Designing a minibinder for a secreted Pseudonocardiaceae protein

How does a small protein grip a surface that is largely comfortable in water? Our target, a secreted protein or lipoprotein from Pseudonocardiaceae, offers a site where hydrophobic side chains lie scattered among polar ones. A binder has to cover the greasy spots while making up for the hydrogen bonds to water that it displaces.

The target sequence: MSNIGTNRRRLHVILAGTFAMLLTGCSGENNPAPSPSSSPNLSAPSQAATSSAQDERAAVETAYTQFWVSTFHASDKPENTWHDVVAAVAVDPQLTTTLNAMQSQKQAGIKVYGDVTARIVSVQITGASAKVVDCQDGSRAGQADAKTGDRKTVGVPRNPVNADLKRDSADGRWKVAQVTFPGGTC

The starting binder, 70 residues long: MASDHGIWIMEIEVDGEPREYGVSVIPLEDKKRFHLSVYDDENQVIKEKELDKPLSFEELKEVIRELLKE

Predicted starting complex, target first:
């Protein structure tokens, strides 16, 4: 039996299905005293530096995840919006690579369905560069005929992804500079 | 159609029977040529070919069927 189609059967993936959202938040009036206005806070203790390192790692993970969230279905938008959508989350060479892939999909009459899910294995940050290793779950995503919706492929449940990110000096945000797919398993 | 998202599982009719294969189509650096790889159910590459344009699903299936005859 080909195992290609079987991986989708019993996945006990914990969906974020119930996006119970919400909202959040703000109830944190529990001690909200963060007067954001204590504006000239001069103390920059070493704890802030440690927090900064954890904050940088979280920012890198978020930027990597947001790259997929923002680009996976971006070709469904009007073509004149594509550059700005992708440039918000990617820099060259990935910016150009992603735009070219979106154009190829349009020319071939293909769209994607579903979503891929990041399962980040590691993050390494060096200055304004970072490397992310992801064992991406593509089992709920695939390609379909854009006119009919007929699904033609499905992704693999453990898809290795390597990403290089850079902090863009123009806006201070981390953005994906290159994605590669080394193959194999994870 | 080419995908730069890694390996996609595709159903291809071979000799009248549906079979599933892993397929990857990776753009080369000039973005005008693409490397096609076809995988068996043990994740081994069994056929490869360089393509000179992006293909539709039906064109890709036909290319893969011809490769599988070799």
């Amino acid at each position: 039996m080909s195992n290609i189609g079987t991986n989708r059967r019993r996945l006990h993936v914990i969906l974020a299905g119930t996006f119970a959202m919400l909202l959040t938040g703000c109830s944190g009036e529990n001690n909200p005293a963060p007067s954001p206005s204590s504006s000239p806070n001069l103390s920059a203790p070493s704890q802030a530096a440690t927090s900064s390192a954890q904050d940088e790692r979280a920012a890198v993970e978020t930027a990597y995840t947001q790259f997929w969230v923002s680009t996976f279905h971006a070709s469904d938008k009007p073509e004149n919006t594509w550059h700005d959508v992708v440039a918000a989350v990617a820099v060259d060479p990935q910016l150009t690579t992603t735009l070219n892939a979106m154009q190829s999909q349009k020319q071939a009459g293909i769209k994607v369905y579903g979503d891929v899910t990041a399962r980040i294995v590691s993050v390494q940050i060096t200055g304004a560069s970072a490397k992310v290793v992801d064992c991406q779950d593509g089992s709920r995503a695939g390609q379909a005929d854009a006119k009919t919706g007929d699904r033609k492929t499905v992704g693999v449940p453990r898809n290795p992804v390597n990403a290089d990110l850079k902090r863009d000096s123009a806006d201070g945000r981390w953005k994906v500079a290159q994605v590669t797919f080394p193959g194999g398993t994870c | 159609m080419a995908s730069d998202h890694g390996i996609w599982i595709m159903e291809i009719e071979v000799d009248g029977e549906p079979r599933e294969y892993g397929v990857s189509v990776i753009p080369l650096e000039d973005k005008k040529r693409f490397h096609l790889s076809v995988y068996d159910d043990e994740n081994q590459v069994i056929k490869e070919k360089e393509l000179d344009k992006p293909l539709s699903f039906e064109e890709l299936k036909e290319v893969i069927r011809e490769l599988l005859k070799e």

Every structure and every shift in binding here comes from computation, not from experiment. Each candidate makes one or two swaps in the reference, meaning the best binder so far, and is compared with it.

Candidate 1. What happens to binding with D to T at position 41 and F to H at position 57? The binder's D41 sits in a loop without a lasting contact, while its helical F57 rests against target I110, Q143 and K152. Prediction: binding probably deteriorates sharply. No reliable pose emerges. Putting a polar ring in place of a greasy one may be costly, but this pair cannot separate the swaps.

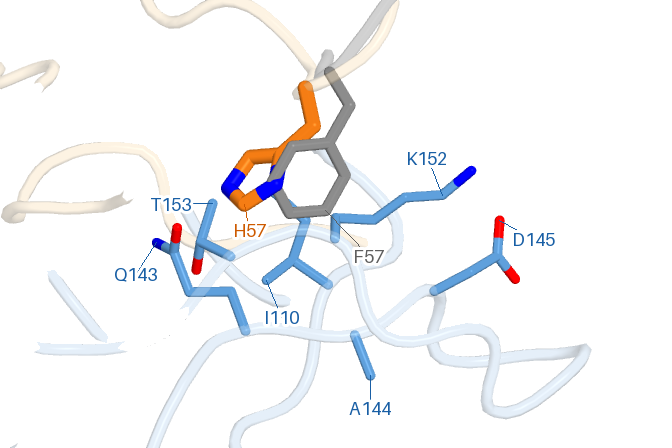
F to H at position 57, overlaid on the reference pose near target I110, Q143 and K152, with the old side chain gray, the new one orange and target residues blue. Only one of the repeated predictions is pictured each time, with dashes for its possible hydrogen bonds; a bond that most other predictions lack is treated as absent in the text.

Candidate 2. If we swap only D to E at position 41, does the binder hold on any differently? The original aspartate has no regular partner on the target. Prediction: not really; the computed hold is about the same, and the reference stays. The longer glutamate finds no partner either. In a shifted pose, binder K31 and N43 gain contacts with target N100 and G184 respectively, while binder H5 leaves target F181.

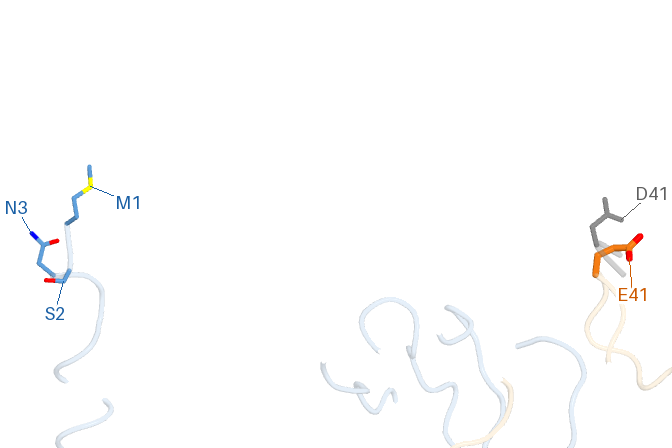
D to E at position 41, with target M1, S2 and N3.

Candidate 3. If we make W to F at position 8 and H to K at position 35, do we lose affinity? W8, in the binder's first strand, lies across target G142, Q143 and T153 through G155; H35, in its third strand, touches nothing consistently. Prediction: no, we gain predicted affinity, and both swaps enter the reference. The pose moves, F8 keeps only target T153, and K35 stays unengaged. These contacts don't explain the gain, and neither swap can claim it alone.

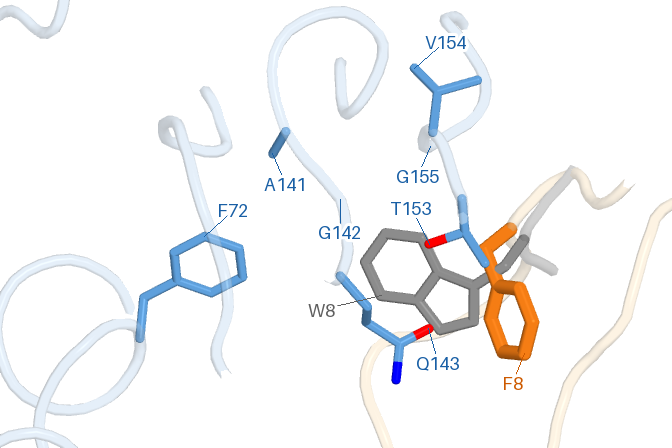
W to F at position 8, with target G142, Q143, T153, V154 and G155.

Candidate 4. How does binding respond to F to I at position 8? The reference's ring leans on target T153. Prediction: binding probably gets much weaker. The binder cannot be placed with confidence. Isoleucine is hydrophobic too, so the likely problem is shape, with a branched side chain replacing a flat ring.

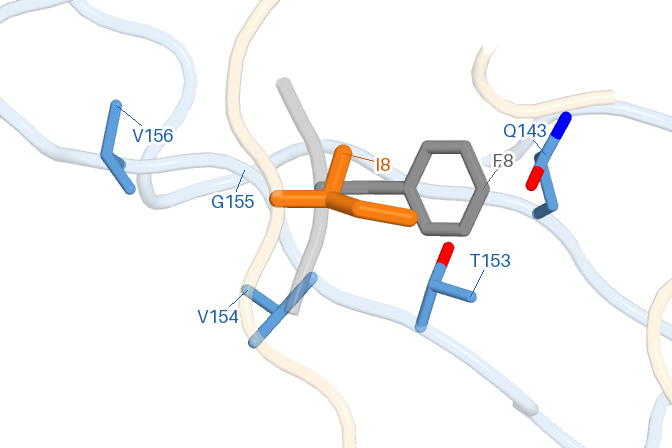
F to I at position 8, with target Q143, T153 and V156.

Candidate 5. Does the hold change if G to Y at position 6 accompanies F to I at position 8? The binder's loop residue G6 grazes target N159 and F181, and its F8 meets target T153. Prediction: yes, the modelled hold is far poorer. There is no dependable pose. The isoleucine was already damaging alone, so we learn only that tyrosine fails to rescue it.

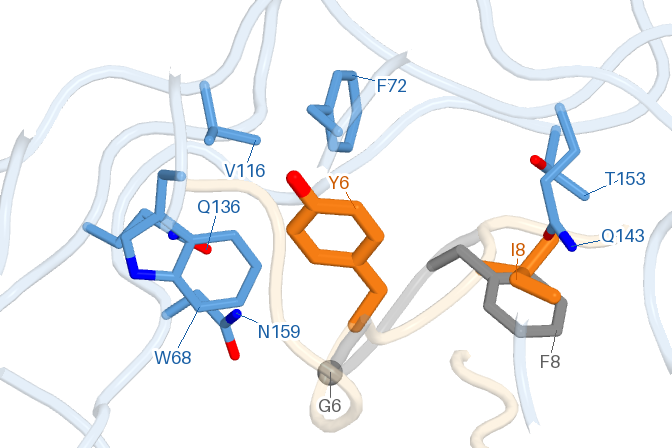
G to Y at position 6 and F to I at position 8, overlaid on the reference pose near target W68, F72, T153 and N159.

Candidate 6. Does S to D at position 3 cost affinity? This binder loop serine only brushes target A101. Prediction: yes, expected affinity falls. The aspartate makes no stable contact, and in the altered pose the backbone of binder H5 hydrogen bonds to target T18. The added charge may be unwelcome, though the contacts give no clear cause.

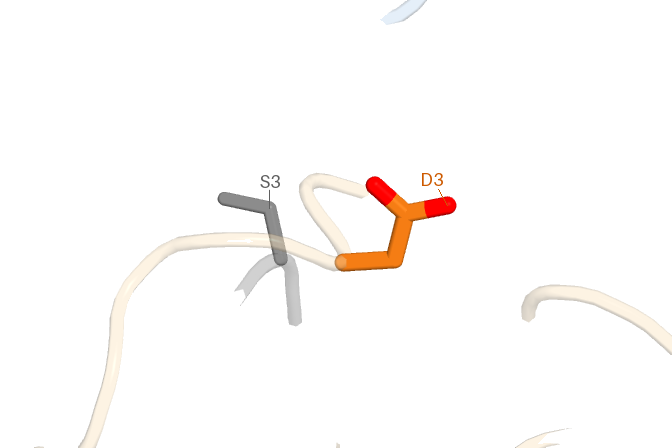
S to D at position 3, with the old binder overlaid on the new pose and no target residue near enough to draw.

Candidate 7. What happens to binding when the binder carries N to Q at position 43? Its loop residue N43 sits against target G184 and hydrogen bonds to that residue's backbone. Prediction: binding probably improves greatly, and this becomes the reference. The pose adjusts, and Q43 bonds to the backbones of both target R158 and G184. An extra methylene plausibly gives the same amide enough reach to bridge them.

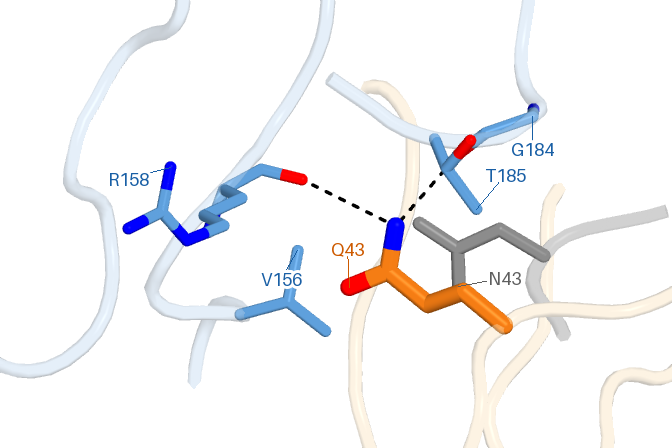
N to Q at position 43, with target V156, R158, G184 and T185.

Candidate 8. With S to A at position 3 and Q to V at position 43, does the binder grip differently? Its S3 now has no persistent contact, while its Q43 bridges target R158 and G184. Prediction: yes, it is expected to lose much of its grip. No trustworthy pose is found. Valine's side chain cannot hydrogen bond, making it the likelier culprit, although alanine may contribute.

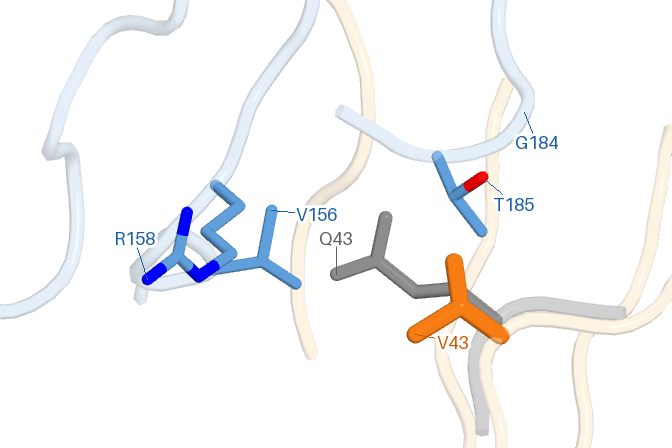
Q to V at position 43, overlaid on the reference pose near target R158 and G184.

Candidate 9. Do we give up affinity with E to L at position 11 and I to Y at position 26? The binder's first-strand E11 has no regular partner, and its second-strand I26 presses against target F181. Prediction: yes, computed affinity drops steeply. L11 stays unengaged, while Y26 meets target T180 in a shifted pose. The larger ring may not fit where isoleucine did, but neither swap is tested alone.

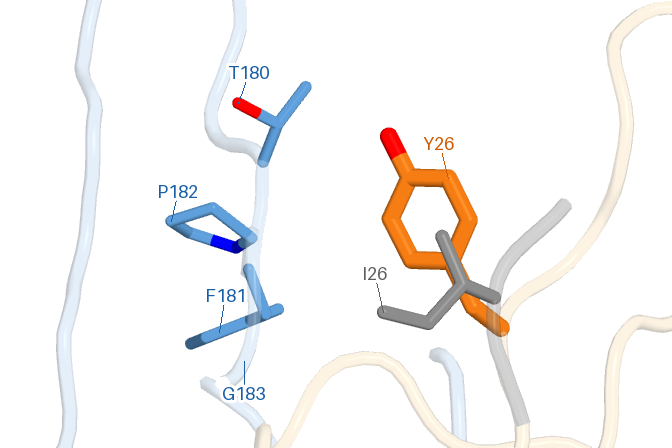
I to Y at position 26, with target T180, F181 and P182.

Candidate 10. What does G to W at position 6 do to binding? The glycine lightly touches target N159 and F181. Prediction: binding probably suffers badly. The complex has no well-defined arrangement. This stretch of binder loop may lack room for a side chain, or need a backbone shape that glycine adopts most easily.

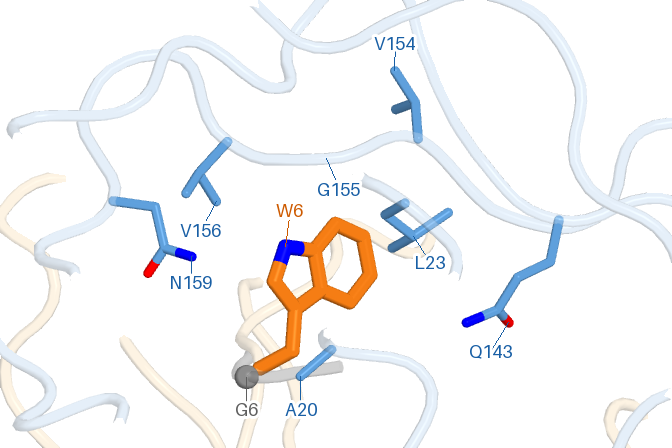
G to W at position 6, with target Q143, V156 and N159.

Candidate 11. Is the hold any different with I to L at position 26 and F to L at position 57? Binder I26 touches target F181, and binder F57 covers target I110, Q143, K152 and T153. Prediction: yes, the modelled hold loosens. As the pose shifts, L26 loses its contact and L57 retains only target I110 and K152. Both swaps preserve greasiness, suggesting that shape matters at one or both positions.

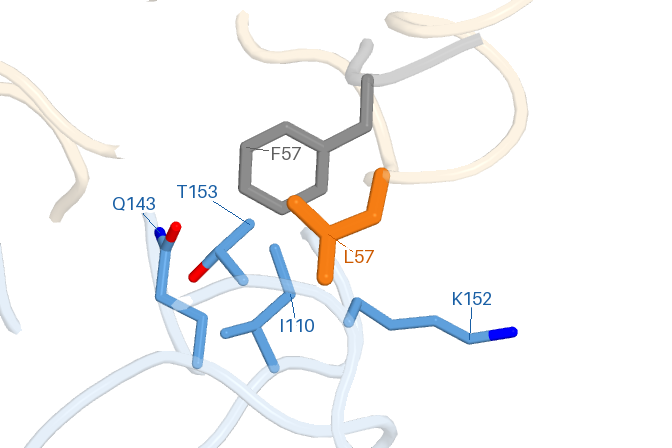
F to L at position 57, with target I110, Q143, K152 and T153.

Candidate 12. If we make G to N at position 6, do we lose affinity? Again we replace the glycine that skims target N159 and F181. Prediction: yes, predicted affinity falls a long way. No convincing pose results. Since a modest polar side chain fares as poorly as tryptophan, glycine's tiny size or flexibility seems to be what counts.

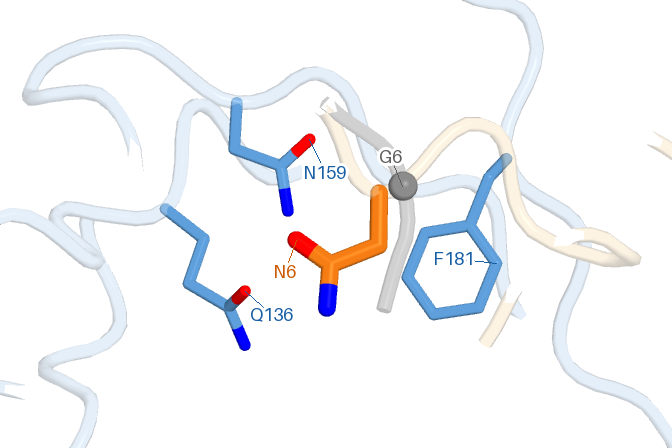
G to N at position 6, overlaid on the reference pose near target Q136, N159 and F181.

Candidate 13. What becomes of binding with I to S at position 7? This binder loop residue nestles against target V156 and G183, and its backbone hydrogen bonds to target N159. Prediction: binding probably deteriorates severely. S7 keeps the V156 and N159 contacts but loses G183. The binder repositions, gaining hydrogen bonds from its Y39 to target G184 and its Q43 to target T185, while its I26, Q43 and F57 each lose a contact. Isoleucine's hydrophobic bulk may help seat the wider interface.

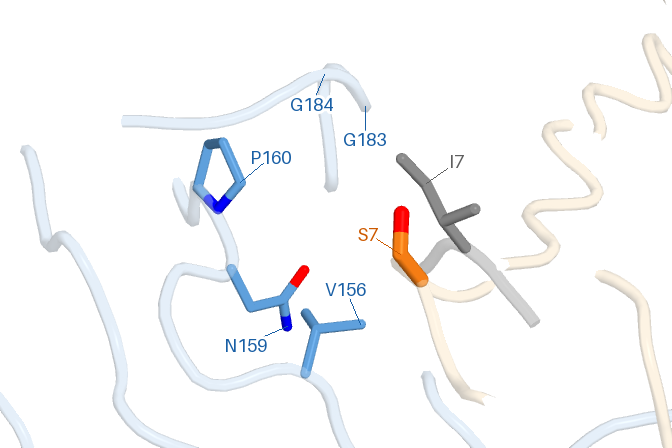
I to S at position 7, with target V156, N159 and G183.

Candidate 14. If we swap in G to S at position 6 and F to L at position 8, does the grip change? The glycine just reaches target N159 and F181, and the ring rests on target T153. Prediction: yes, the computed grip is far weaker. The pose is too uncertain to read. Either swap could be responsible, as both positions have been sensitive alone.

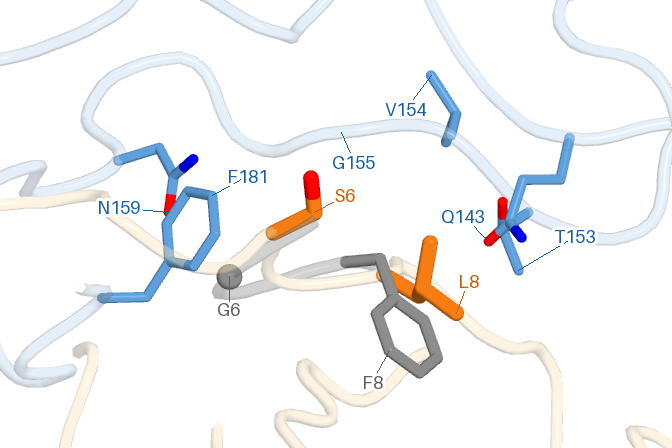
G to S at position 6 and F to L at position 8, overlaid on the reference pose near target T153, N159 and F181.

Candidate 15. Does F to H at position 57, by itself, cost affinity? The phenyl ring spans target I110, Q143, K152 and T153. Prediction: yes, modelled affinity plunges. The pose changes and H57 holds no lasting contact. Histidine is probably too polar for a patch built from target I110 and the carbon portions of its neighbors, which could also account for candidate 1.

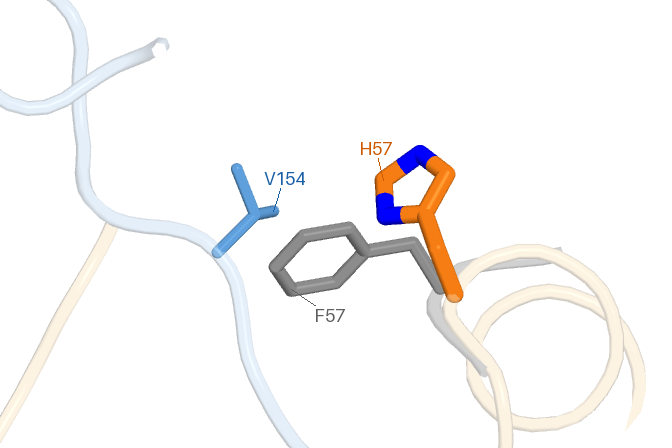
F to H at position 57, with the old binder overlaid on the new pose near target V154.

Candidate 16. What happens to binding with D to N at position 4 and P to L at position 27? The binder's loop residue D4 grazes target A101 and F181, and its second-strand P27 has no consistent contact. Prediction: binding probably improves, and both swaps join the reference. L27 settles against target T97, while N4 brushes target W68, T97, A101 and F181. In the shifted pose, binder A2 meets target Q143, binder H5 meets target F72, and binder I7 forms a backbone hydrogen bond with target V156, though some packing elsewhere is lost. Removing a charge, relieving a strand of proline, or both may help.

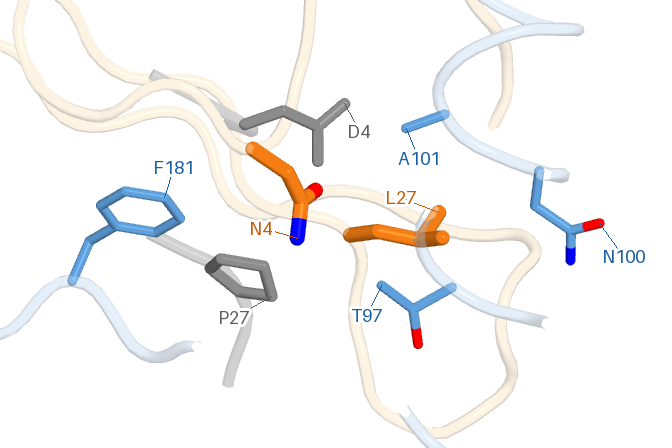
D to N at position 4 and P to L at position 27, with target T97, N100, A101 and F181.

Candidate 17. Does the binder hold on differently with F to A at position 34? This ring in its third strand lies against target S104. Prediction: yes, it is expected to lose some hold. Alanine no longer reaches the target, and binder A2 parts from target Q105 and Q143, although some packing returns elsewhere. The ring may both supply contact and support the binder's fold.

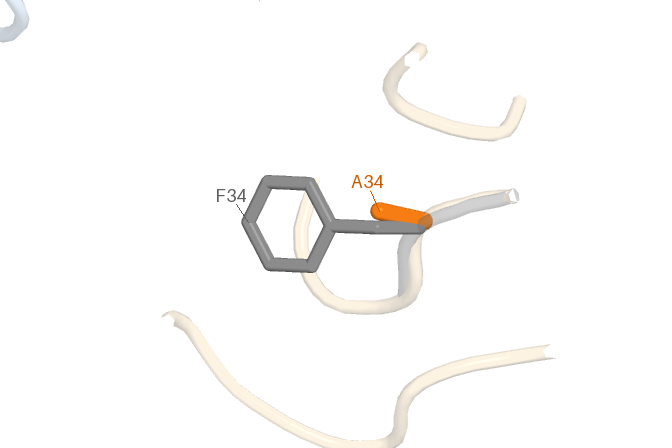
F to A at position 34, with the old binder overlaid on the new pose and no target residue near enough to draw.

The best design overall is candidate 16, which has a confidently modelled interface and is predicted to bind far better than the start. It carries D to N at position 4, W to F at 8, P to L at 27, H to K at 35 and N to Q at 43.

Its sequence: MASNHGIFIMEIEVDGEPREYGVSVILLEDKKRFKLSVYDDEQQVIKEKELDKPLSFEELKEVIRELLKE

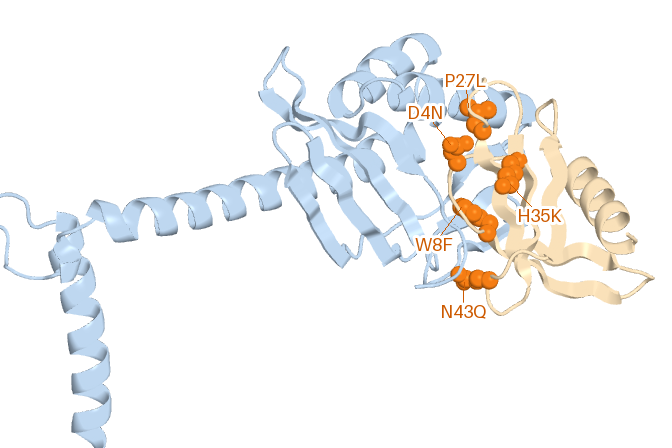
The final complex, with the target pale blue, the binder pale orange and side chains that differ from the start as orange spheres.

What does this target want? The predictions favor a binder whose positions 7 to 10 run along target T153 to V156, with backbone hydrogen bonds from binder I7 and I9. That segment does best with glycine just before it at 6, hydrophobic isoleucine at 7 and an aromatic ring at 8.

Around it, the predictions favor binder F57 against target I110 and K152, binder F34 against target S104, and a glutamine at 43 long enough to reach the backbones of target R158 and G184. Aliphatic side chains at binder 26 and 27, isoleucine on target F181 and leucine on target T97, also appear useful, but like binder N4 and K35 they were tested only in paired swaps.

In the binder, the predictions argue against adding a side chain at 6, a negative charge at 3, polar replacements at 7 or 57, and losing the rings at 8 or 34. Even an exchange of one hydrophobic residue for another needs care, because this surface appears to select for shape as well as greasiness.